Biochemist: The target is MraZ, a bacterial transcriptional regulator: MSGLVVYAGSGVSTVDAKGRATIPAELRDSVQASSGANSVCISRHPKLPCLIGFGGAERLKLRADVEAQWQSALNRGVEFDRELAGVTASSIFETNFEASGRFVLSPMLRHFGKIEDRAFFFGATTHFMLWNPDVFLAEAPDGYNAVKDELLYWLAQAGKREK

The starting design is a 70-residue minibinder: SELEEAMRQYFANEEQAHAALSQMNALEEKAKQNGGMSAEDEEEYQALEPQADQYYDRGVDIFKRILRLQ

The predicted pose of the binder on its target:
Amino acid sequence: MSGLVVYAGSGVSTVDAKGRATIPAELRDSVQASSGANSVCISRHPKLPCLIGFGGAERLKLRADVEAQWQSALNRGVEFDRELAGVTASSIFETNFEASGRFVLSPMLRHFGKIEDRAFFFGATTHFMLWNPDVFLAEAPDGYNAVKDELLYWLAQAGKREK
Amino acid sequence: SELEEAMRQYFANEEQAHAALSQMNALEEKAKQNGGMSAEDEEEYQALEPQADQYYDRGVDIFKRILRLQ
């Protein structure tokens, strides 16, 4: 089945007081390929203090996966909280972005992701992640150390480009 | 319930905030392509800005109320 998209690339965006941010180009291309449009889905991460992002193809897979999980639980006679799974899937927020990657993060998403004035984006193959840079450096698991080096690179570049 | 009403208010307000901010983004994108804003686009942008501010701030207030009600 078509629609396999790989999320790679990284970058740091400013986030203004009203939540406007910019998706880095390589990730933007992946989202566009998945959605078939300039549209991105954002959701809170289930365990980490960050957000995840993905295109429309991944959203459809999530809905289908929830239904399959419920059907499997029924077949095995085990409990499955279909209501909770449905609520989790419905907490995905879809929004449009401009050709430049410019888009808007709602107050609710900024709260869940602890997003203040900057957002660090990086690809995680099946989705991308979106973190407050300070939170990422302080709280990301040890497996993310190479990505922490990447963040420090982007922060240094952003400082050089500011006027 | 009080929580359900606050959630309804939050999302209704969010539509307004998002619409205003998205239009401002579109005007900024157009300006980048054109090397500046026309007078008409600048006037529209200036009218949108206080609306976007108001709706965004209201959204923050409603969401804080939602957190207290949980």

How does it sit?

Structural biologist: It lays two helices against the target. At one end, binder Y10, F11, V60 and F63 gather around target P107 and M108. Further along, binder L21 rests on target V104, while D53 and E28 form salt bridges with target K18 and R20, respectively. All structures and effects on binding here are computed, not measured.

Biochemist: What does the mutation E29Q do?

Structural biologist: E29, in the binder's first helix, lies against target E98 and hydrogen-bonds to S100, including its backbone. The variant underperforms badly in silico, with no reliable pose. Those bonds may depend on a charged acceptor.

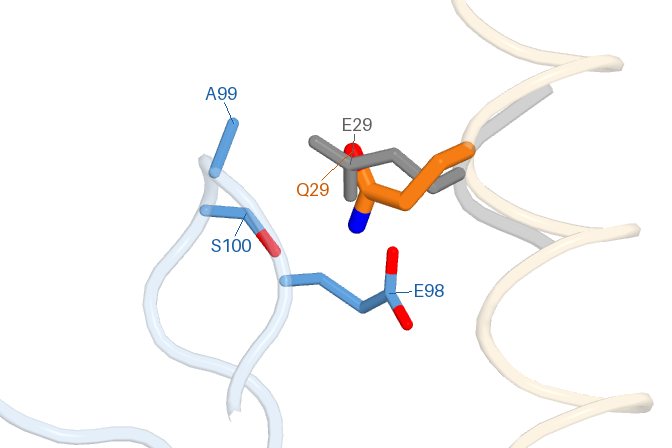
E29Q on the earlier pose near target E98 and S100, with the old side chain gray, the new one orange and target residues blue. Only one of the repeated predictions is pictured each time, with dashes for its possible hydrogen bonds; the text follows the consensus of the predictions, so the two can differ.

Biochemist: And L21M with Y56W?

Structural biologist: L21 touches target K18, R20 and V104. Y56, in the second helix, contacts K18 and P107 and hydrogen-bonds to R110. The pair falls far short in silico, and its placement is uncertain. Tryptophan lacks tyrosine's hydroxyl, but either mutation could be responsible.

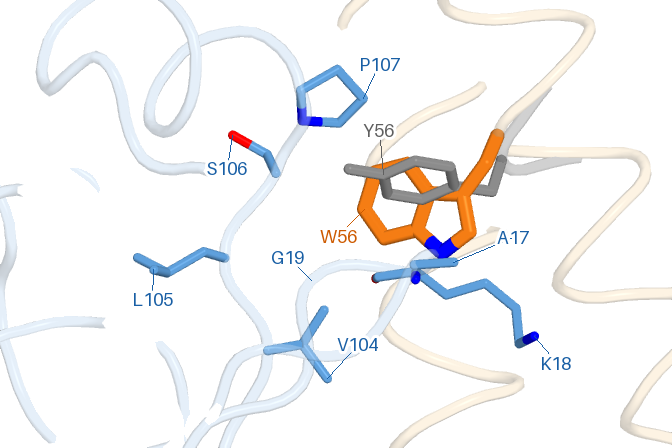
Y56W on the earlier pose, near target K18, V104 and P107.

Biochemist: What about A52W?

Structural biologist: A52, in the second helix, makes no lasting target contact. This step underperforms in silico. Tryptophan reaches target K18 and V104, but binder E14, H18 and L21 each lose a contact, and E28 nears the like-charged target E98. The large ring probably displaces its neighbours.

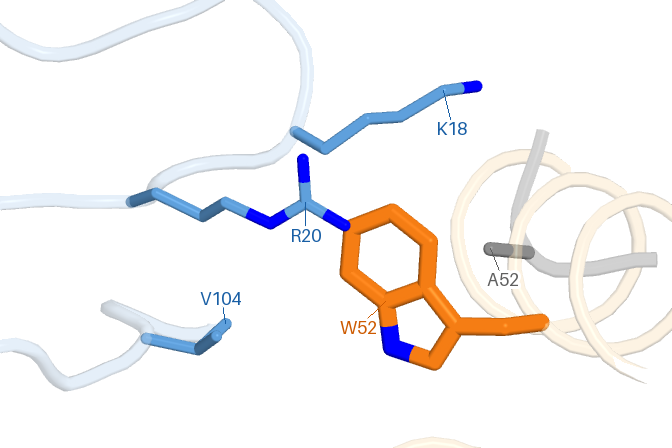
A52W with target K18, R20 and V104.

Biochemist: And I66V?

Structural biologist: I66, late in the second helix, has no steady partner on the target. The variant outperforms the start in silico and becomes the working design. Valine has no partner either, but binder Y56 gains a hydrogen bond to the backbone of target L105. Perhaps the smaller side chain lets the helices settle differently.

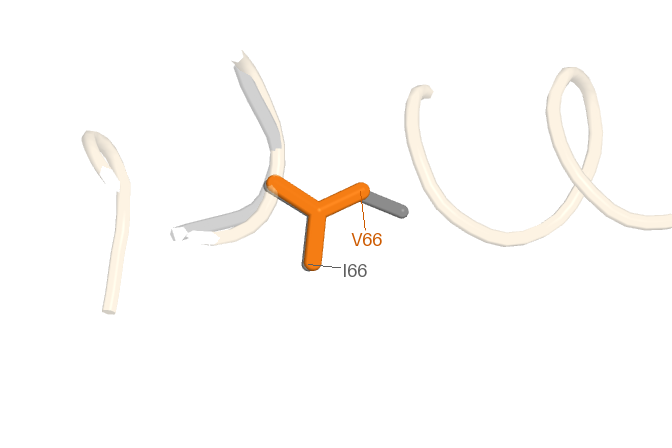
I66V, with no target residue close enough to draw.

Biochemist: What does E29Q do alongside V66?

Structural biologist: E29 still meets target E98 and bonds to S100. In silico, the mutation heavily underperforms the working design, again without a trustworthy pose. This arrangement seems to need the carboxylate.

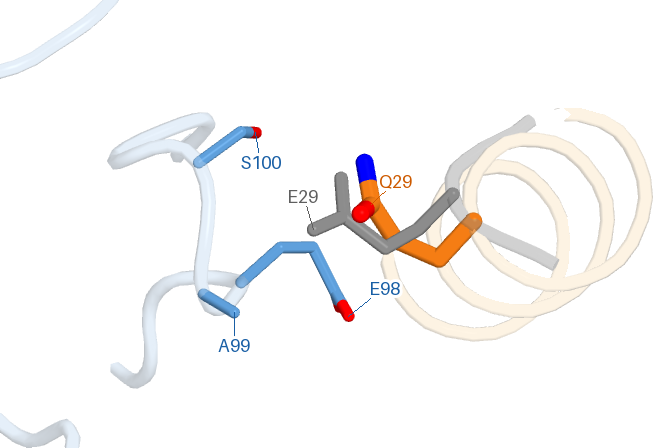
E29Q on the earlier pose, beside target E98, A99 and S100.

Biochemist: How about N25V with E49S?

Structural biologist: N25, in the first helix, hydrogen-bonds to target R20 and touches E98 and R102; E49, in the second, has no consistent contact. Together they underperform severely in silico. No dependable pose emerges. Valine cannot make the R20 bond, though the serine may also matter.

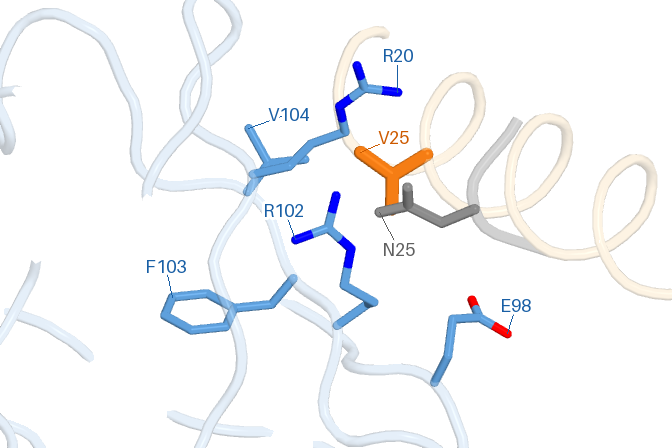
N25V near target R20, E98 and R102.

Biochemist: And N25K alone?

Structural biologist: It replaces that same amide bonded to target R20. It underperforms by a wide margin in silico, leaving the pose unresolved. A positive charge beside target R20 and R102 is probably repelled.

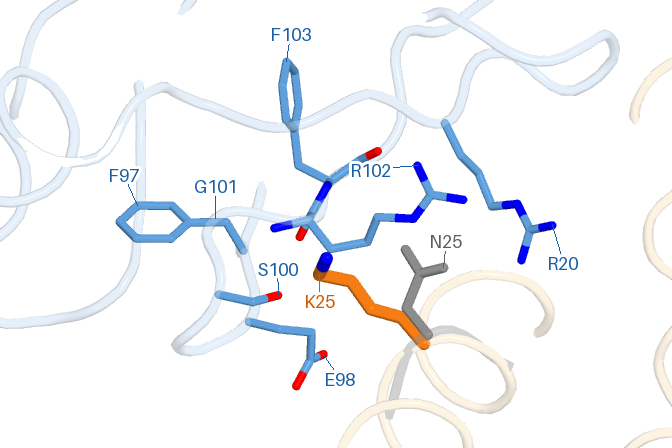
N25K on the earlier pose, near target R20, E98 and R102.

Biochemist: What happens with Y10N?

Structural biologist: Y10, in the first helix, covers target P107 and M108 and hydrogen-bonds to the M108 backbone. The variant greatly underperforms in silico and finds no convincing placement. Asparagine is likely too short and polar to do both jobs.

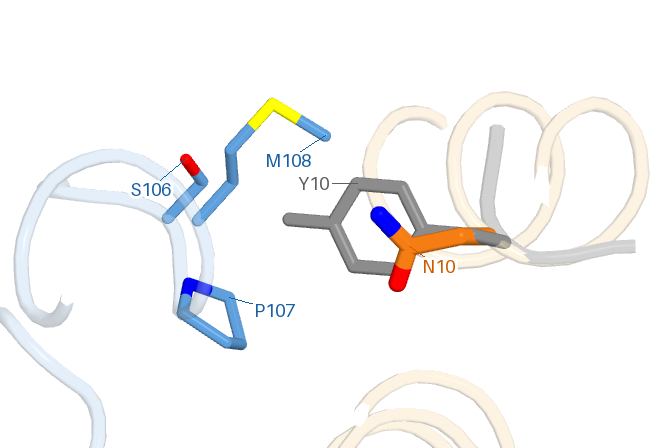
Y10N on the earlier pose, beside target P107 and M108.

Biochemist: And N25M with L67I?

Structural biologist: N25 holds its bond to target R20, and L67, near the binder's C-terminus, leans on target H111. In silico, this combination underperforms sharply. Methionine touches target R20, E98, R102, F103 and V104, isoleucine keeps H111, and binder E28 gains a salt bridge to R102. However, position 25's hydrogen bond goes, as does binder E29's bond to the S100 backbone. Extra packing may not repay those losses, though neither mutation is isolated.

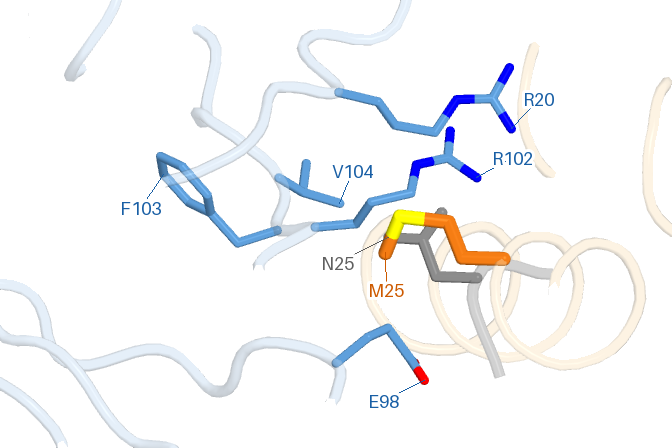
N25M among target R20, E98, R102, F103 and V104.

Biochemist: What about M24I?

Structural biologist: M24, in the first helix, only grazes target R20. The change drastically underperforms in silico, with no credible pose. So light a contact doesn't explain that; branching near the backbone might disturb the binder's own packing.

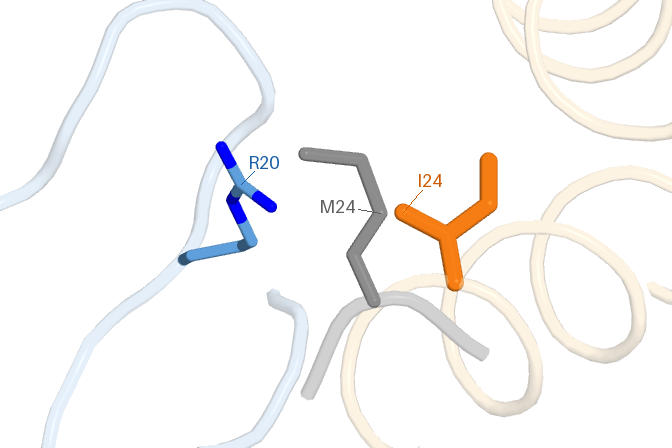
M24I beside target R20.

Biochemist: And L67W?

Structural biologist: L67 rests against target H111. Tryptophan leaves the design far behind in silico, its position on the target unclear. The ring may be too bulky here.

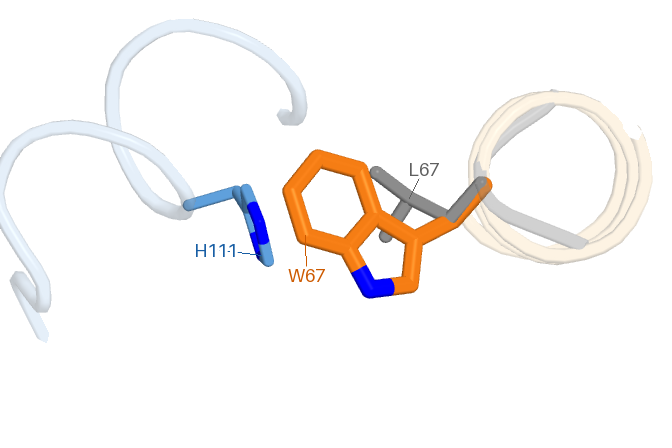
L67W on the earlier pose, beside target H111.

Biochemist: How does E14K fare?

Structural biologist: E14, in the first helix, sits against target S106. Reversing its charge underperforms badly in silico and gives no reliable pose. Target S106 leads into a helix, whose positively polarized start may suit glutamate better than lysine.

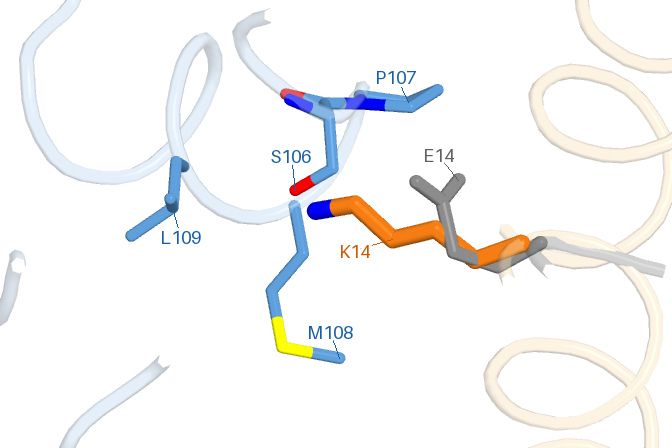
E14K on the earlier pose, near target S106, P107 and M108.

Biochemist: What about L21F with N25V?

Structural biologist: L21 contacts target K18, R20 and V104, while N25 bonds to R20 and touches E98 and R102. The pair outperforms in silico, and both mutations enter the working design.

The pose shifts. F21 now lies on target E98, F103 and V104, and V25 on N96 and F97. Binder S22 gains a hydrogen bond to target N96. Binder E28 loses its R20 salt bridge and moves against E98, while E14 and H18 lose their S106 contact and T95 hydrogen bond, respectively. Nonpolar packing on the target's strands plausibly outweighs these costs. N25V fared poorly with E49S, so its partner seems to matter, but neither mutation earns the credit alone.

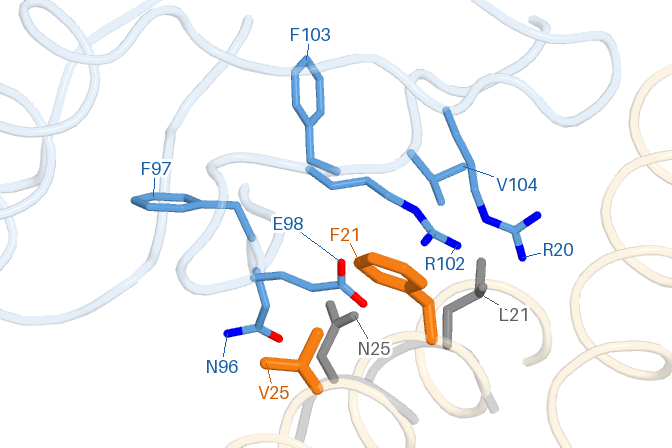
L21F and N25V near target N96, F97, E98, F103 and V104, with the old binder laid onto the new pose.

Biochemist: And L3F?

Structural biologist: L3, near the binder's N-terminus, has no regular target contact. The variant performs about level in silico and is not kept. Phenylalanine makes no steady contact either, which probably explains the tie.

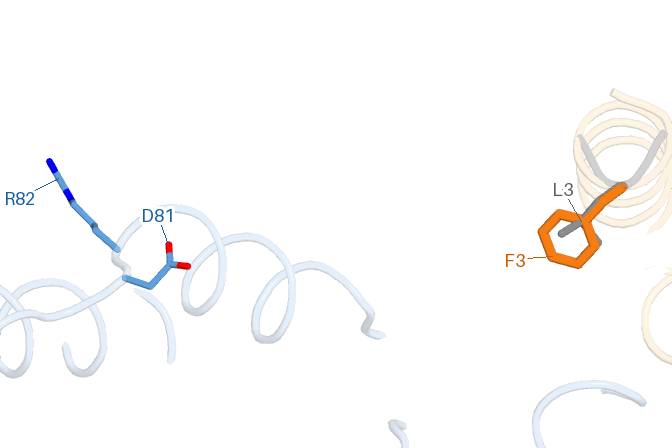
L3F with target D81 and R82.

Biochemist: What about M7F?

Structural biologist: M7, a helical turn along, also lacks a stable contact. In silico, the mutation underperforms greatly. The ring reaches target M108, but binder D57 stops packing against target K18. Crowding around M108 may tilt the binder.

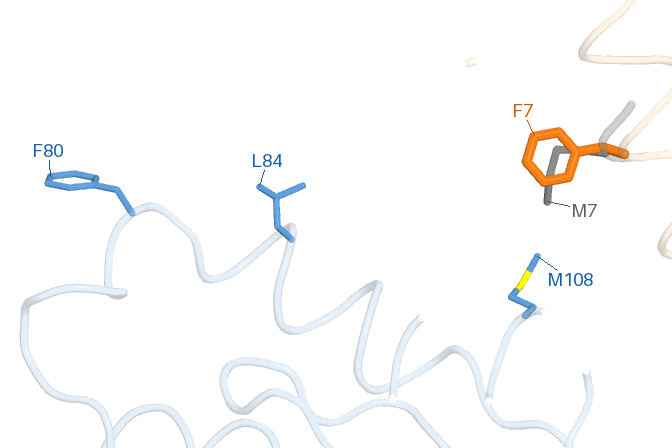
M7F near target F80, L84 and M108.

Biochemist: And L67V?

Structural biologist: L67 still touches target H111. Valine underperforms heavily in silico, with no dependable pose. Since tryptophan, and isoleucine in a pair, also fared poorly, leucine's particular shape seems to matter more than hydrophobicity alone.

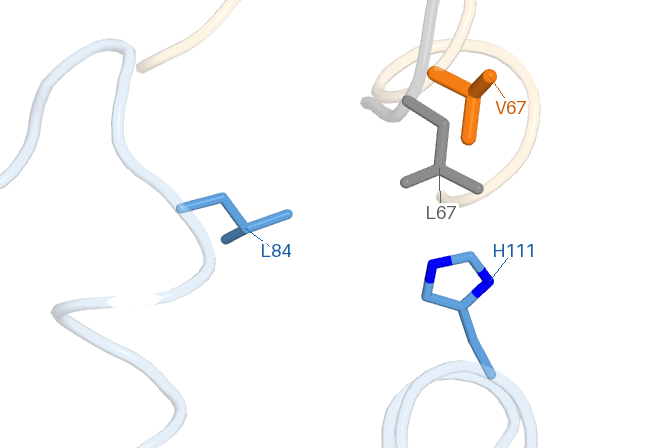
L67V on the earlier pose, near target L84 and H111.

Biochemist: What does E29Q do in the present working design?

Structural biologist: E29 now only brushes target N38. Here the mutation outperforms in silico and is carried forward. Glutamine likewise just skims N38, while binder E49 gains a salt bridge to target R20. With no S100 bonds left to lose, shedding a negative charge probably costs little, though the local contacts don't explain the gain.

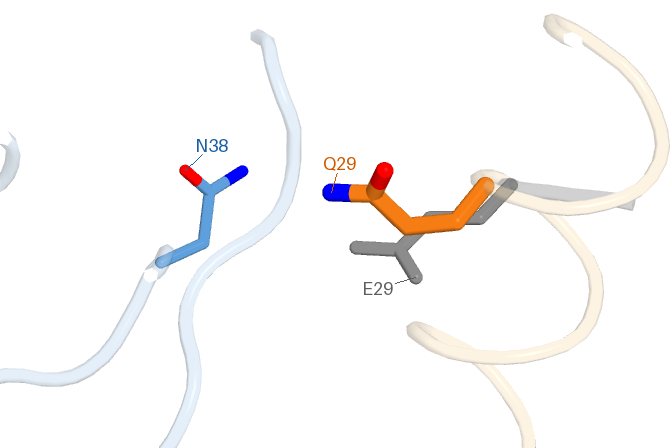
E29Q beside target N38.

Biochemist: Which design is best overall?

Structural biologist: The one carrying L21F, N25V, E29Q and I66V. It far outperforms the start in silico, and its interface is predicted with confidence.

Its sequence is: SELEEAMRQYFANEEQAHAAFSQMVALEQKAKQNGGMSAEDEEEYQALEPQADQYYDRGVDIFKRVLRLQ

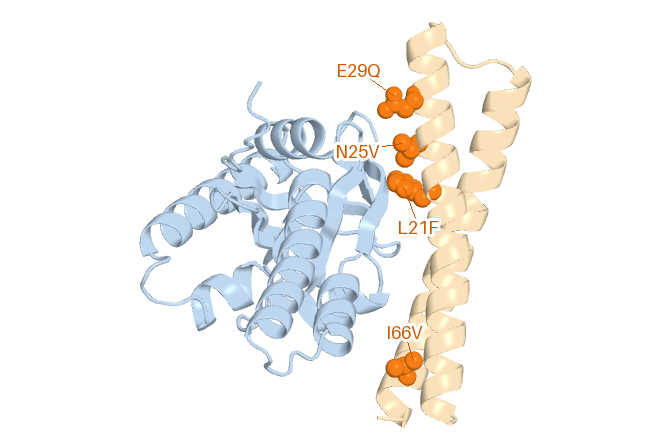
The final complex, with the target pale blue, the binder pale orange and side chains that differ from the start as orange spheres.

Biochemist: So what does this target want from a binder?

Structural biologist: The predictions favor nonpolar cover on two patches. Around target P107, M108 and H111, that comes from binder Y10, F11, F63, V60 and L67, with Y10 also bonding to the M108 backbone. On the strands bearing target N96 to E98, F103 and V104, they favor aromatic F21 paired with compact V25. Between the patches, binder Y56 spans target K18 to P107 and hydrogen-bonds to R110 and the L105 backbone.

Polar side chains complete the modelled interface. Acidic binder E49 and D53 pair with target R20, and D57 with K18, while binder S22 and Y45 hydrogen-bond to target N96 and E98, respectively. Binder position 29 depends on the pose, favoring glutamate when it reaches target S100 and glutamine after the shift.

In the poses where they were tried, the predictions disfavor lysine at binder 14 or 25, isoleucine at 24, large rings at 7 or 52, and replacing Y10 or L67. They also warn against chasing a new contact at the expense of established ones.